Q: A glutamate sits on a helix of the target, a DUF465 domain-containing protein from Myxococcia, within reach of two loops of a nanobody binder.

The target sequence is MQPAMVSQDEQFELLERLAVEHSALERRLTELDSYHSLTAQEELERAQVKKLKLQKKDHIEGLSRITGIA

The starting nanobody is QVQLVESVGGLVQPGDSLRLSCAASGPTYTIRWMAWFRQVPGKEREFVSHIGRAGITNYADSVEGRFTISRDSAKRTVYLQMNTLAPEDTAAYYCAAKSRYTLSLSSPDYYKSWGQGTLVTVSS

Structure prediction before any mutation:
Amino acid sequence: MQPAMVSQDEQFELLERLAVEHSALERRLTELDSYHSLTAQEELERAQVKKLKLQKKDHIEGLSRITGIA
Amino acid sequence: QVQLVESVGGLVQPGDSLRLSCAASGPTYTIRWMAWFRQVPGKEREFVSHIGRAGITNYADSVEGRFTISRDSAKRTVYLQMNTLAPEDTAAYYCAAKSRYTLSLSSPDYYKSWGQGTLVTVSS
Repeated sequence: MQPAMVSQDEQFELLERLAVEHSALERRLTELDSYHSLTAQEELERAQVKKLKLQKKDHIEGLSRITGIA
Repeated sequence: QVQLVESVGGLVQPGDSLRLSCAASGPTYTIRWMAWFRQVPGKEREFVSHIGRAGITNYADSVEGRFTISRDSAKRTVYLQMNTLAPEDTAAYYCAAKSRYTLSLSSPDYYKSWGQGTLVTVSS
């Protein structure tokens, strides 16, 4: 039996939190990409959002592989 | 196949509350997300709210603070409590379910099971 340190319910919860966070980043990126032009601050935000979105995607995929939860 | 049946909607006044329910049947253990979408005629279906198997929720900006998604203890019925209704909330409301933790939670394209829809009219 697997150790009791991280339950399947906790694994589902983590996946769900990551998915919501990734979805929020995706929406923000789409919004920024819809502007005719970006301020310097918005260009910096866009770069950060892209990086965080990729990190979240990688985390979700890694956790799904380890847990077997698709 | 997962089947979804929404409650009857209604005609209400601005400021009123209404609660919708959506009962799931079939292989419900496969469901990862249940969601509410709404559609005004001539427009695309709009994300309203979703709830995950572990209870994590999210809301569209236009309804956050006024609508609450929840579920019963058996996790087969999802509710949408709609408070402080305005004419802009008039739409057909649809319950939807998906069986994967995909990255596009707000897109109707990734929800494979759908209810028939129920009309909510808020008088103007």

How do they meet?

A: That glutamate, target E16, hydrogen-bonds to the binder's CDR2 backbone and to Y101 in CDR3. Numbering is sequential along each chain, not by an antibody scheme. All structures and outcomes here are computed, not measured.

Q: What is the predicted binding consequence of mutating the binder with A54N, Y101F, S104T and S106G?

A: Decline, a large one. No reliable pose emerges. Binder A54 lay against target F12 and E13, while S104 and S106 only grazed the target. Phenylalanine lacks the hydroxyl Y101 can offer E16, which may matter, but the mutations cannot be separated. The start remains the running best.

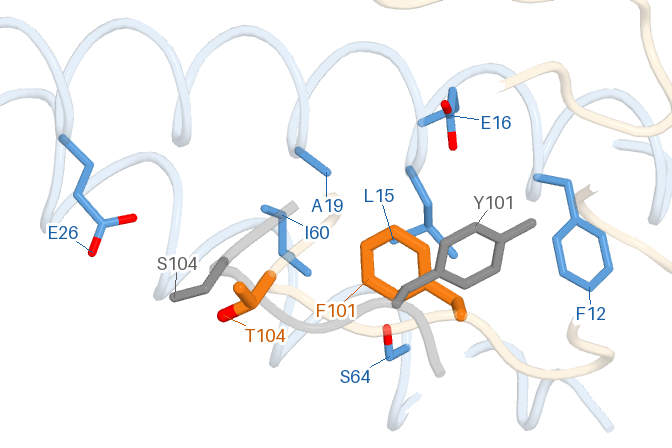
Y101F and S104T near target F12, L15, E16 and E26, with old side chains gray, new ones orange and target residues blue. Dashes in these pictures mark polar contacts in a single prediction; a bond that most other predictions lack is treated as absent in the text.

Q: How do R53K, I56V, L105I and S106E affect the computed favourability of binding?

A: It goes up. Binder E106 forms a salt bridge with target R27 and rests against S23 and R27, which serine hardly reached. K53 keeps its backbone bond to E16 but loses contact with F12, while V56 and I105 keep their predecessors' partners. The charge pair is a plausible cause, though not isolated. All four mutations enter the running best.

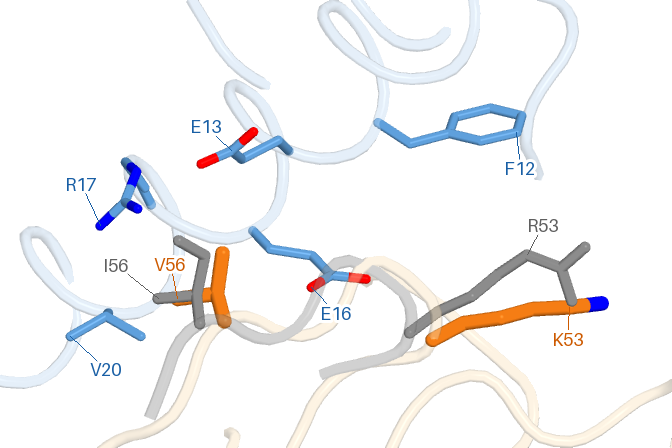
I56V and R53K beside target F12, E13, E16 and R17.

Q: Is the nanobody expected to bind better with L103V?

A: Yes, better, and valine is kept. Like leucine, it sits against target H22 and K57. Elsewhere some packing disappears, including binder V56 on target E13, so the contacts do not explain the gain. The shorter, branched side chain may simply fit more easily.

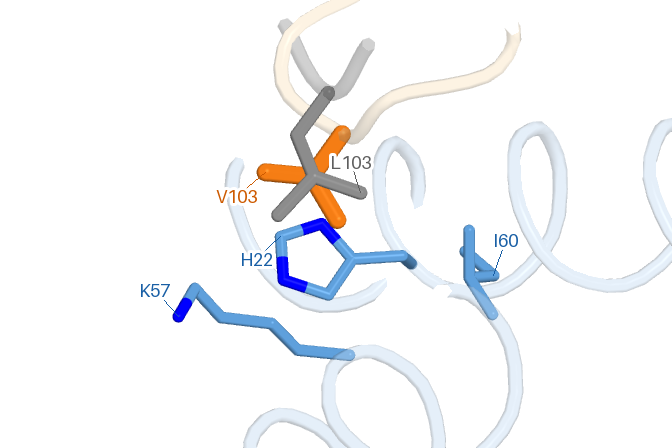
L103V beside target H22, K57 and I60.

Q: Briefly, V103G and predicted binding?

A: It impairs it greatly, so valine stays. Glycine loses hold of target H22 and K57, although binder I105 picks up target S23. This spot probably needs a compact side chain to fill it, and glycine may also loosen CDR3.

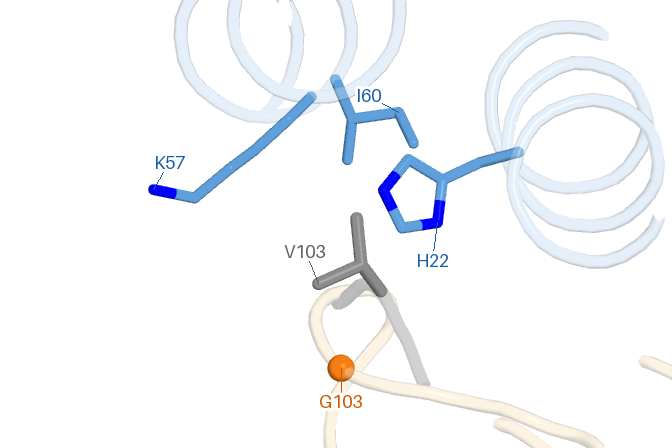
V103G beside target H22, K57 and I60.

Q: What is the modelled consequence of S99L for binding?

A: Essentially none. Serine and leucine both just brush target A70, so the added hydrophobic bulk finds little to cover. Binder I105 and E106 gain contact with target S23 without evident benefit, and the running best is unchanged.

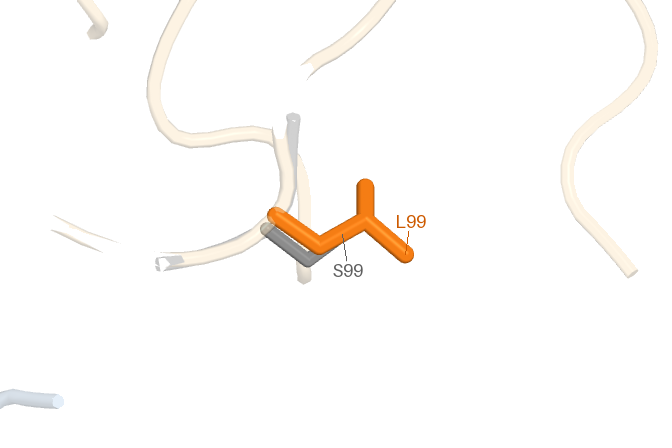
S99L, with no target residue close enough to draw.

Q: How does S107D affect the predicted favourability of binding?

A: It is about the same, and serine stays. Neither residue makes lasting contact with the target, so the new charge apparently has no partner.

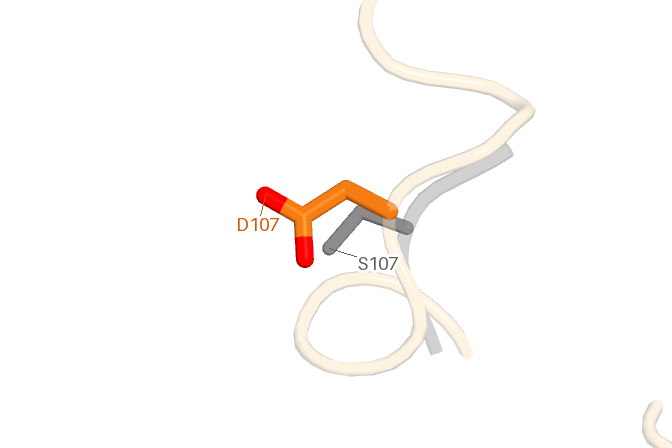
S107D, with no target residue close enough to draw.

Q: Does the binder bind better with G52Y, as modelled?

A: No, far worse, and the mutation is dropped. No dependable pose is found. Glycine lies at the fringe of target E16, beside the CDR2 backbone that bonds to it, and an aromatic ring probably crowds that arrangement.

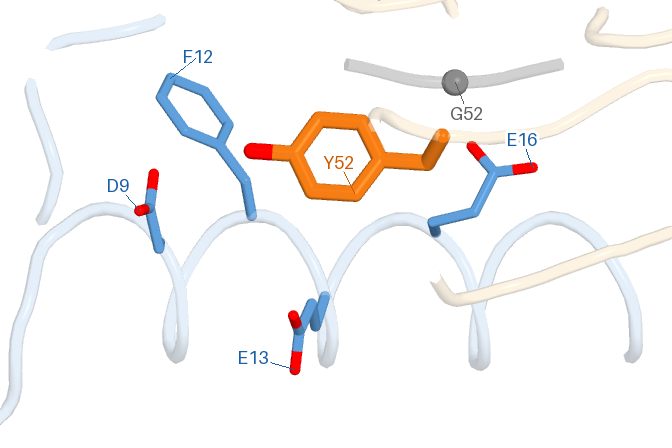
G52Y near target D9, F12, E13 and E16.

Q: And G52R, for expected binding?

A: It impairs it severely, again with no trustworthy pose. Arginine could in principle pair with target E16, but room seems to matter more here than charge. The running best keeps glycine.

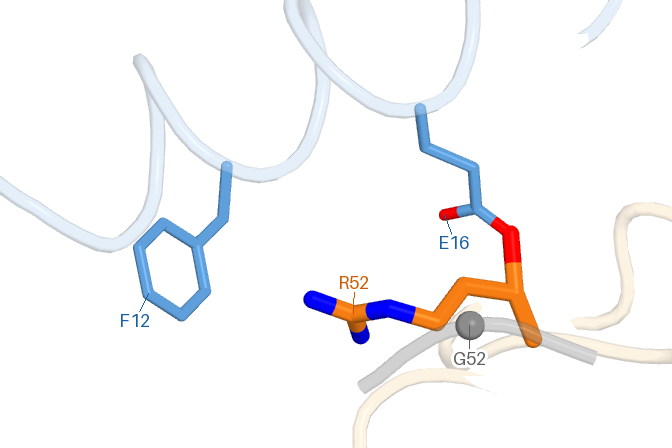
G52R near target F12 and E16.

Q: What is predicted for binding with R32V, G52S, K53R and Y101P together?

A: Decline, and a steep one, leaving the pose unresolved. Binder R32 skimmed target E16, I69 and A70, and K53 by now touched F12. Serine adds bulk at 52, while proline removes the ring and hydrogen-bond donors of Y101. No single mutation can be blamed, and none is kept.

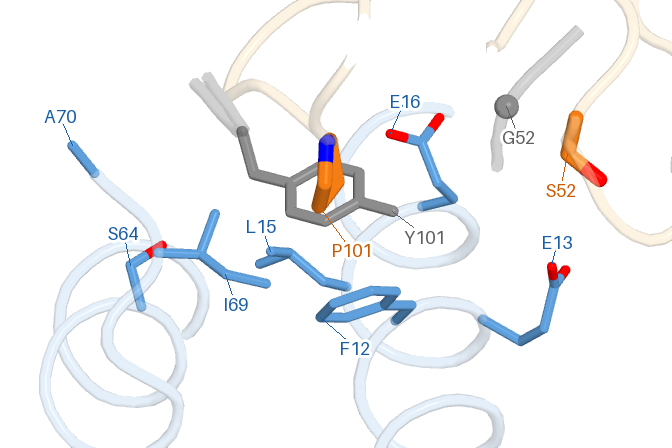
Y101P and G52S near target F12, L15, E16, I69 and A70.

Q: What does K53R alone do to the computed favourability?

A: It is essentially unaffected, so lysine stays. Both residues lean on target F12 and bond to E16 through their backbone, which either can supply. This suggests the swap contributed little to the earlier combinations.

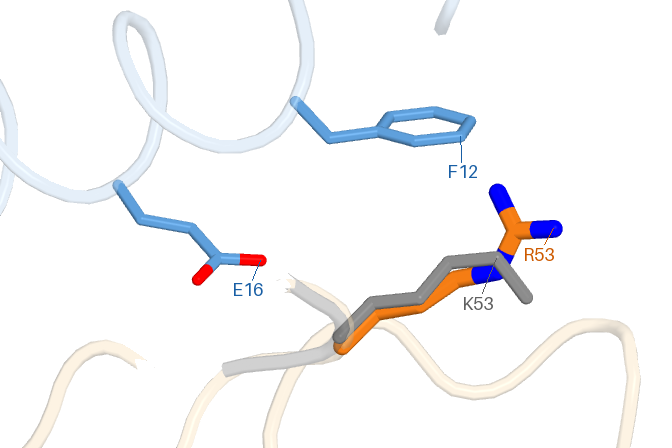
K53R beside target F12 and E16.

Q: Is binding predicted to be better with S104P?

A: Yes, better, and proline joins the running best. Serine grazed target H22 and E26, and proline grazes only E26. The gains come elsewhere: binder Y59 makes a backbone hydrogen bond to target R27, framework D61 forms a salt bridge with R27, and Y101 settles against A70. Proline restricts the backbone, so it may hold CDR3 in a shape that seats the whole nanobody better.

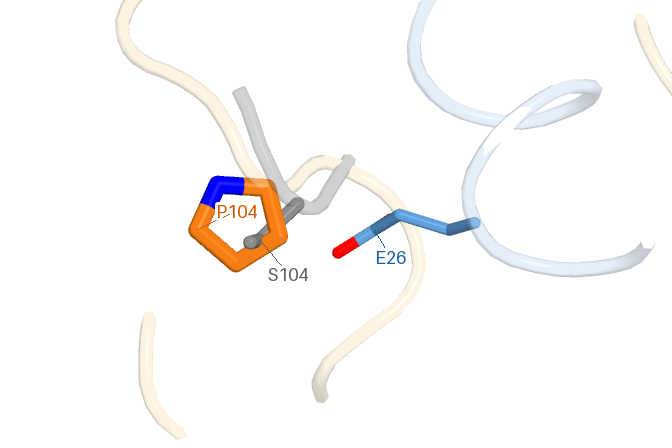
S104P near target E26.

Q: Briefly, V56P, N58R, Y59F and V103P, and modelled binding?

A: They impair it greatly, and all are discarded. Binder P56 has no amide hydrogen, and it loses the backbone bond to target E16 as well as contact with R17. The bond from G55 to E16 goes too. R58 leaves target V20 and brings positive charge next to R27, while F59 loses the bond to R27. P103 keeps H22 and I60 but gives up A19 and K57. Any of these could contribute.

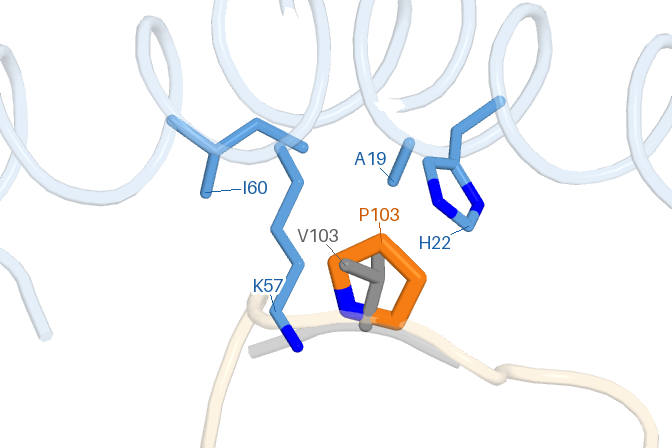
V103P beside target A19, H22, K57 and I60.

Q: What is the expected binding consequence of Y101I?

A: Decline, so tyrosine stays. Isoleucine still touches target L15, I69 and A70 and keeps the backbone bond to A70, but it loses F12 and E16, hydrogen bond included. New contacts from binder R32, W33 and N58 do not compensate. Hydrophobicity alone seems insufficient without tyrosine's reach and hydroxyl.

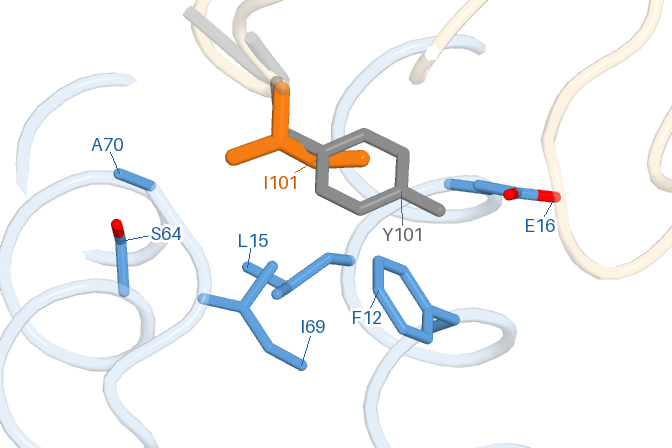
Y101I among target F12, L15, E16, I69 and A70.

Q: How does Y101P by itself affect the predicted favourability?

A: It goes down, and tyrosine again stays. Proline touches only target I60 and I69, losing the hydrogen bonds to E16 and A70. Binder W33 gains a bond to E16, but G55 and Y59 lose their backbone bonds to the target. The drop is milder than in the combined step with Y101P, suggesting that other mutations added harm there.

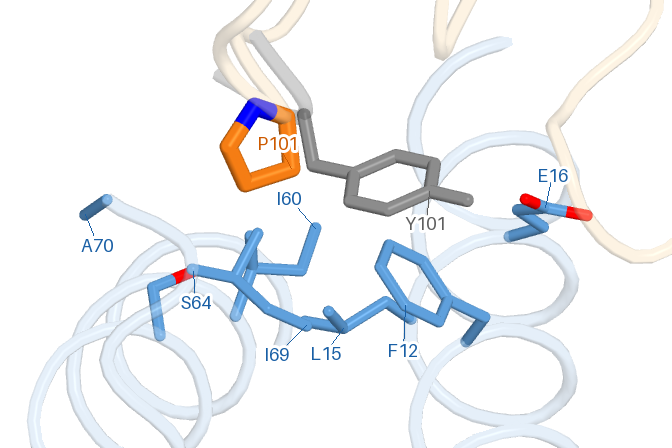
Y101P among target F12, L15, E16, I60, I69 and A70.

Q: Is the nanobody computed to bind better with E106Y?

A: No, worse, so glutamate is retained. Tyrosine lies against target S23 and R27 but cannot make the salt bridge, and binder Y59 also loses its bond to R27. This supports the idea that charge matters more here than covered surface.

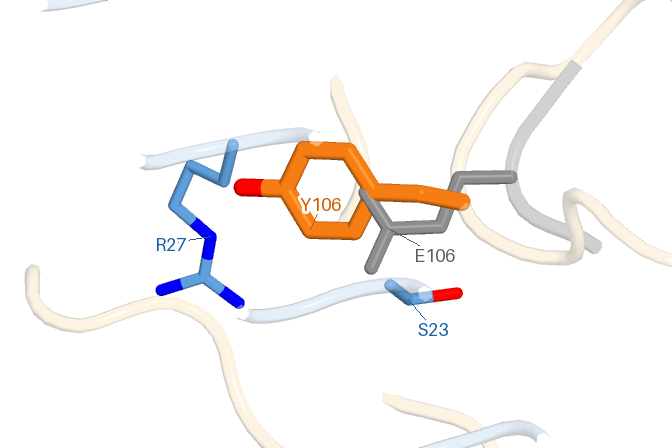
E106Y beside target S23 and R27.

Q: Briefly, I105F and predicted binding?

A: It impairs it greatly, so isoleucine stays. Phenylalanine keeps target A19 and V20 and adds S23, to which binder E106 also gains a hydrogen bond. The contacts do not account for the loss, though the ring may be too bulky for a patch that accepts leucine and isoleucine.

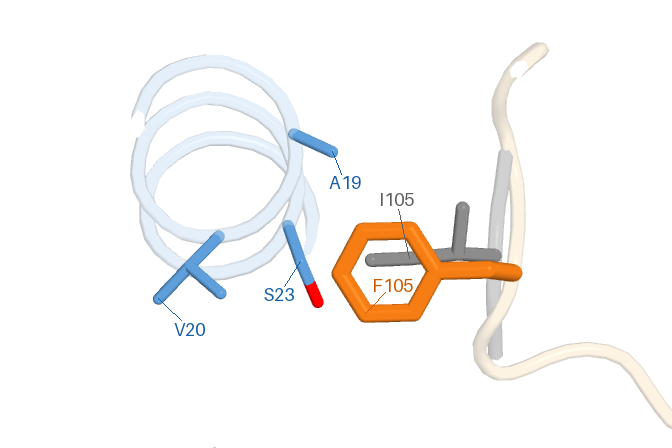
I105F beside target A19, V20 and S23.

Q: Which design comes out best overall?

A: The one carrying R53K, I56V, L103V, S104P, L105I and S106E. It is predicted to bind far better than the start, with a confidently modelled interface.

Its sequence is QVQLVESVGGLVQPGDSLRLSCAASGPTYTIRWMAWFRQVPGKEREFVSHIGKAGVTNYADSVEGRFTISRDSAKRTVYLQMNTLAPEDTAAYYCAAKSRYTVPIESPDYYKSWGQGTLVTVSS

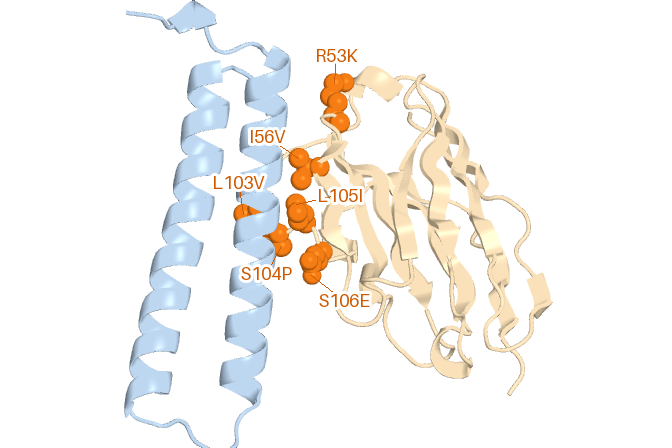
The whole final complex, with the target pale blue, the binder pale orange and side chains that differ from the start as orange spheres.

Q: What does this target want from a binder?

A: The predictions favor surrounding target E16 with backbone hydrogen bonds from binder residues 53 to 56, with glycine at 52. They favor tyrosine at 101, reaching E16 while covering target F12, L15 and I69 and bonding to the backbone of A70. Aliphatic side chains suit the neighbouring surface: valine at 103 against target A19, H22, K57 and I60, and isoleucine at 105 against A19 and V20, with proline between them. Target R27 is best met by acidic groups, here binder E106 and D61.

They disfavor bulk at 52, glycine at 103, an aromatic ring at 105 or 106, and replacing Y101. Proline at 56 and positive charge near target R27 look risky too, although those appear only in combination. The mutations at 99 and 107, on or beyond the rim of the interface, make little predicted difference.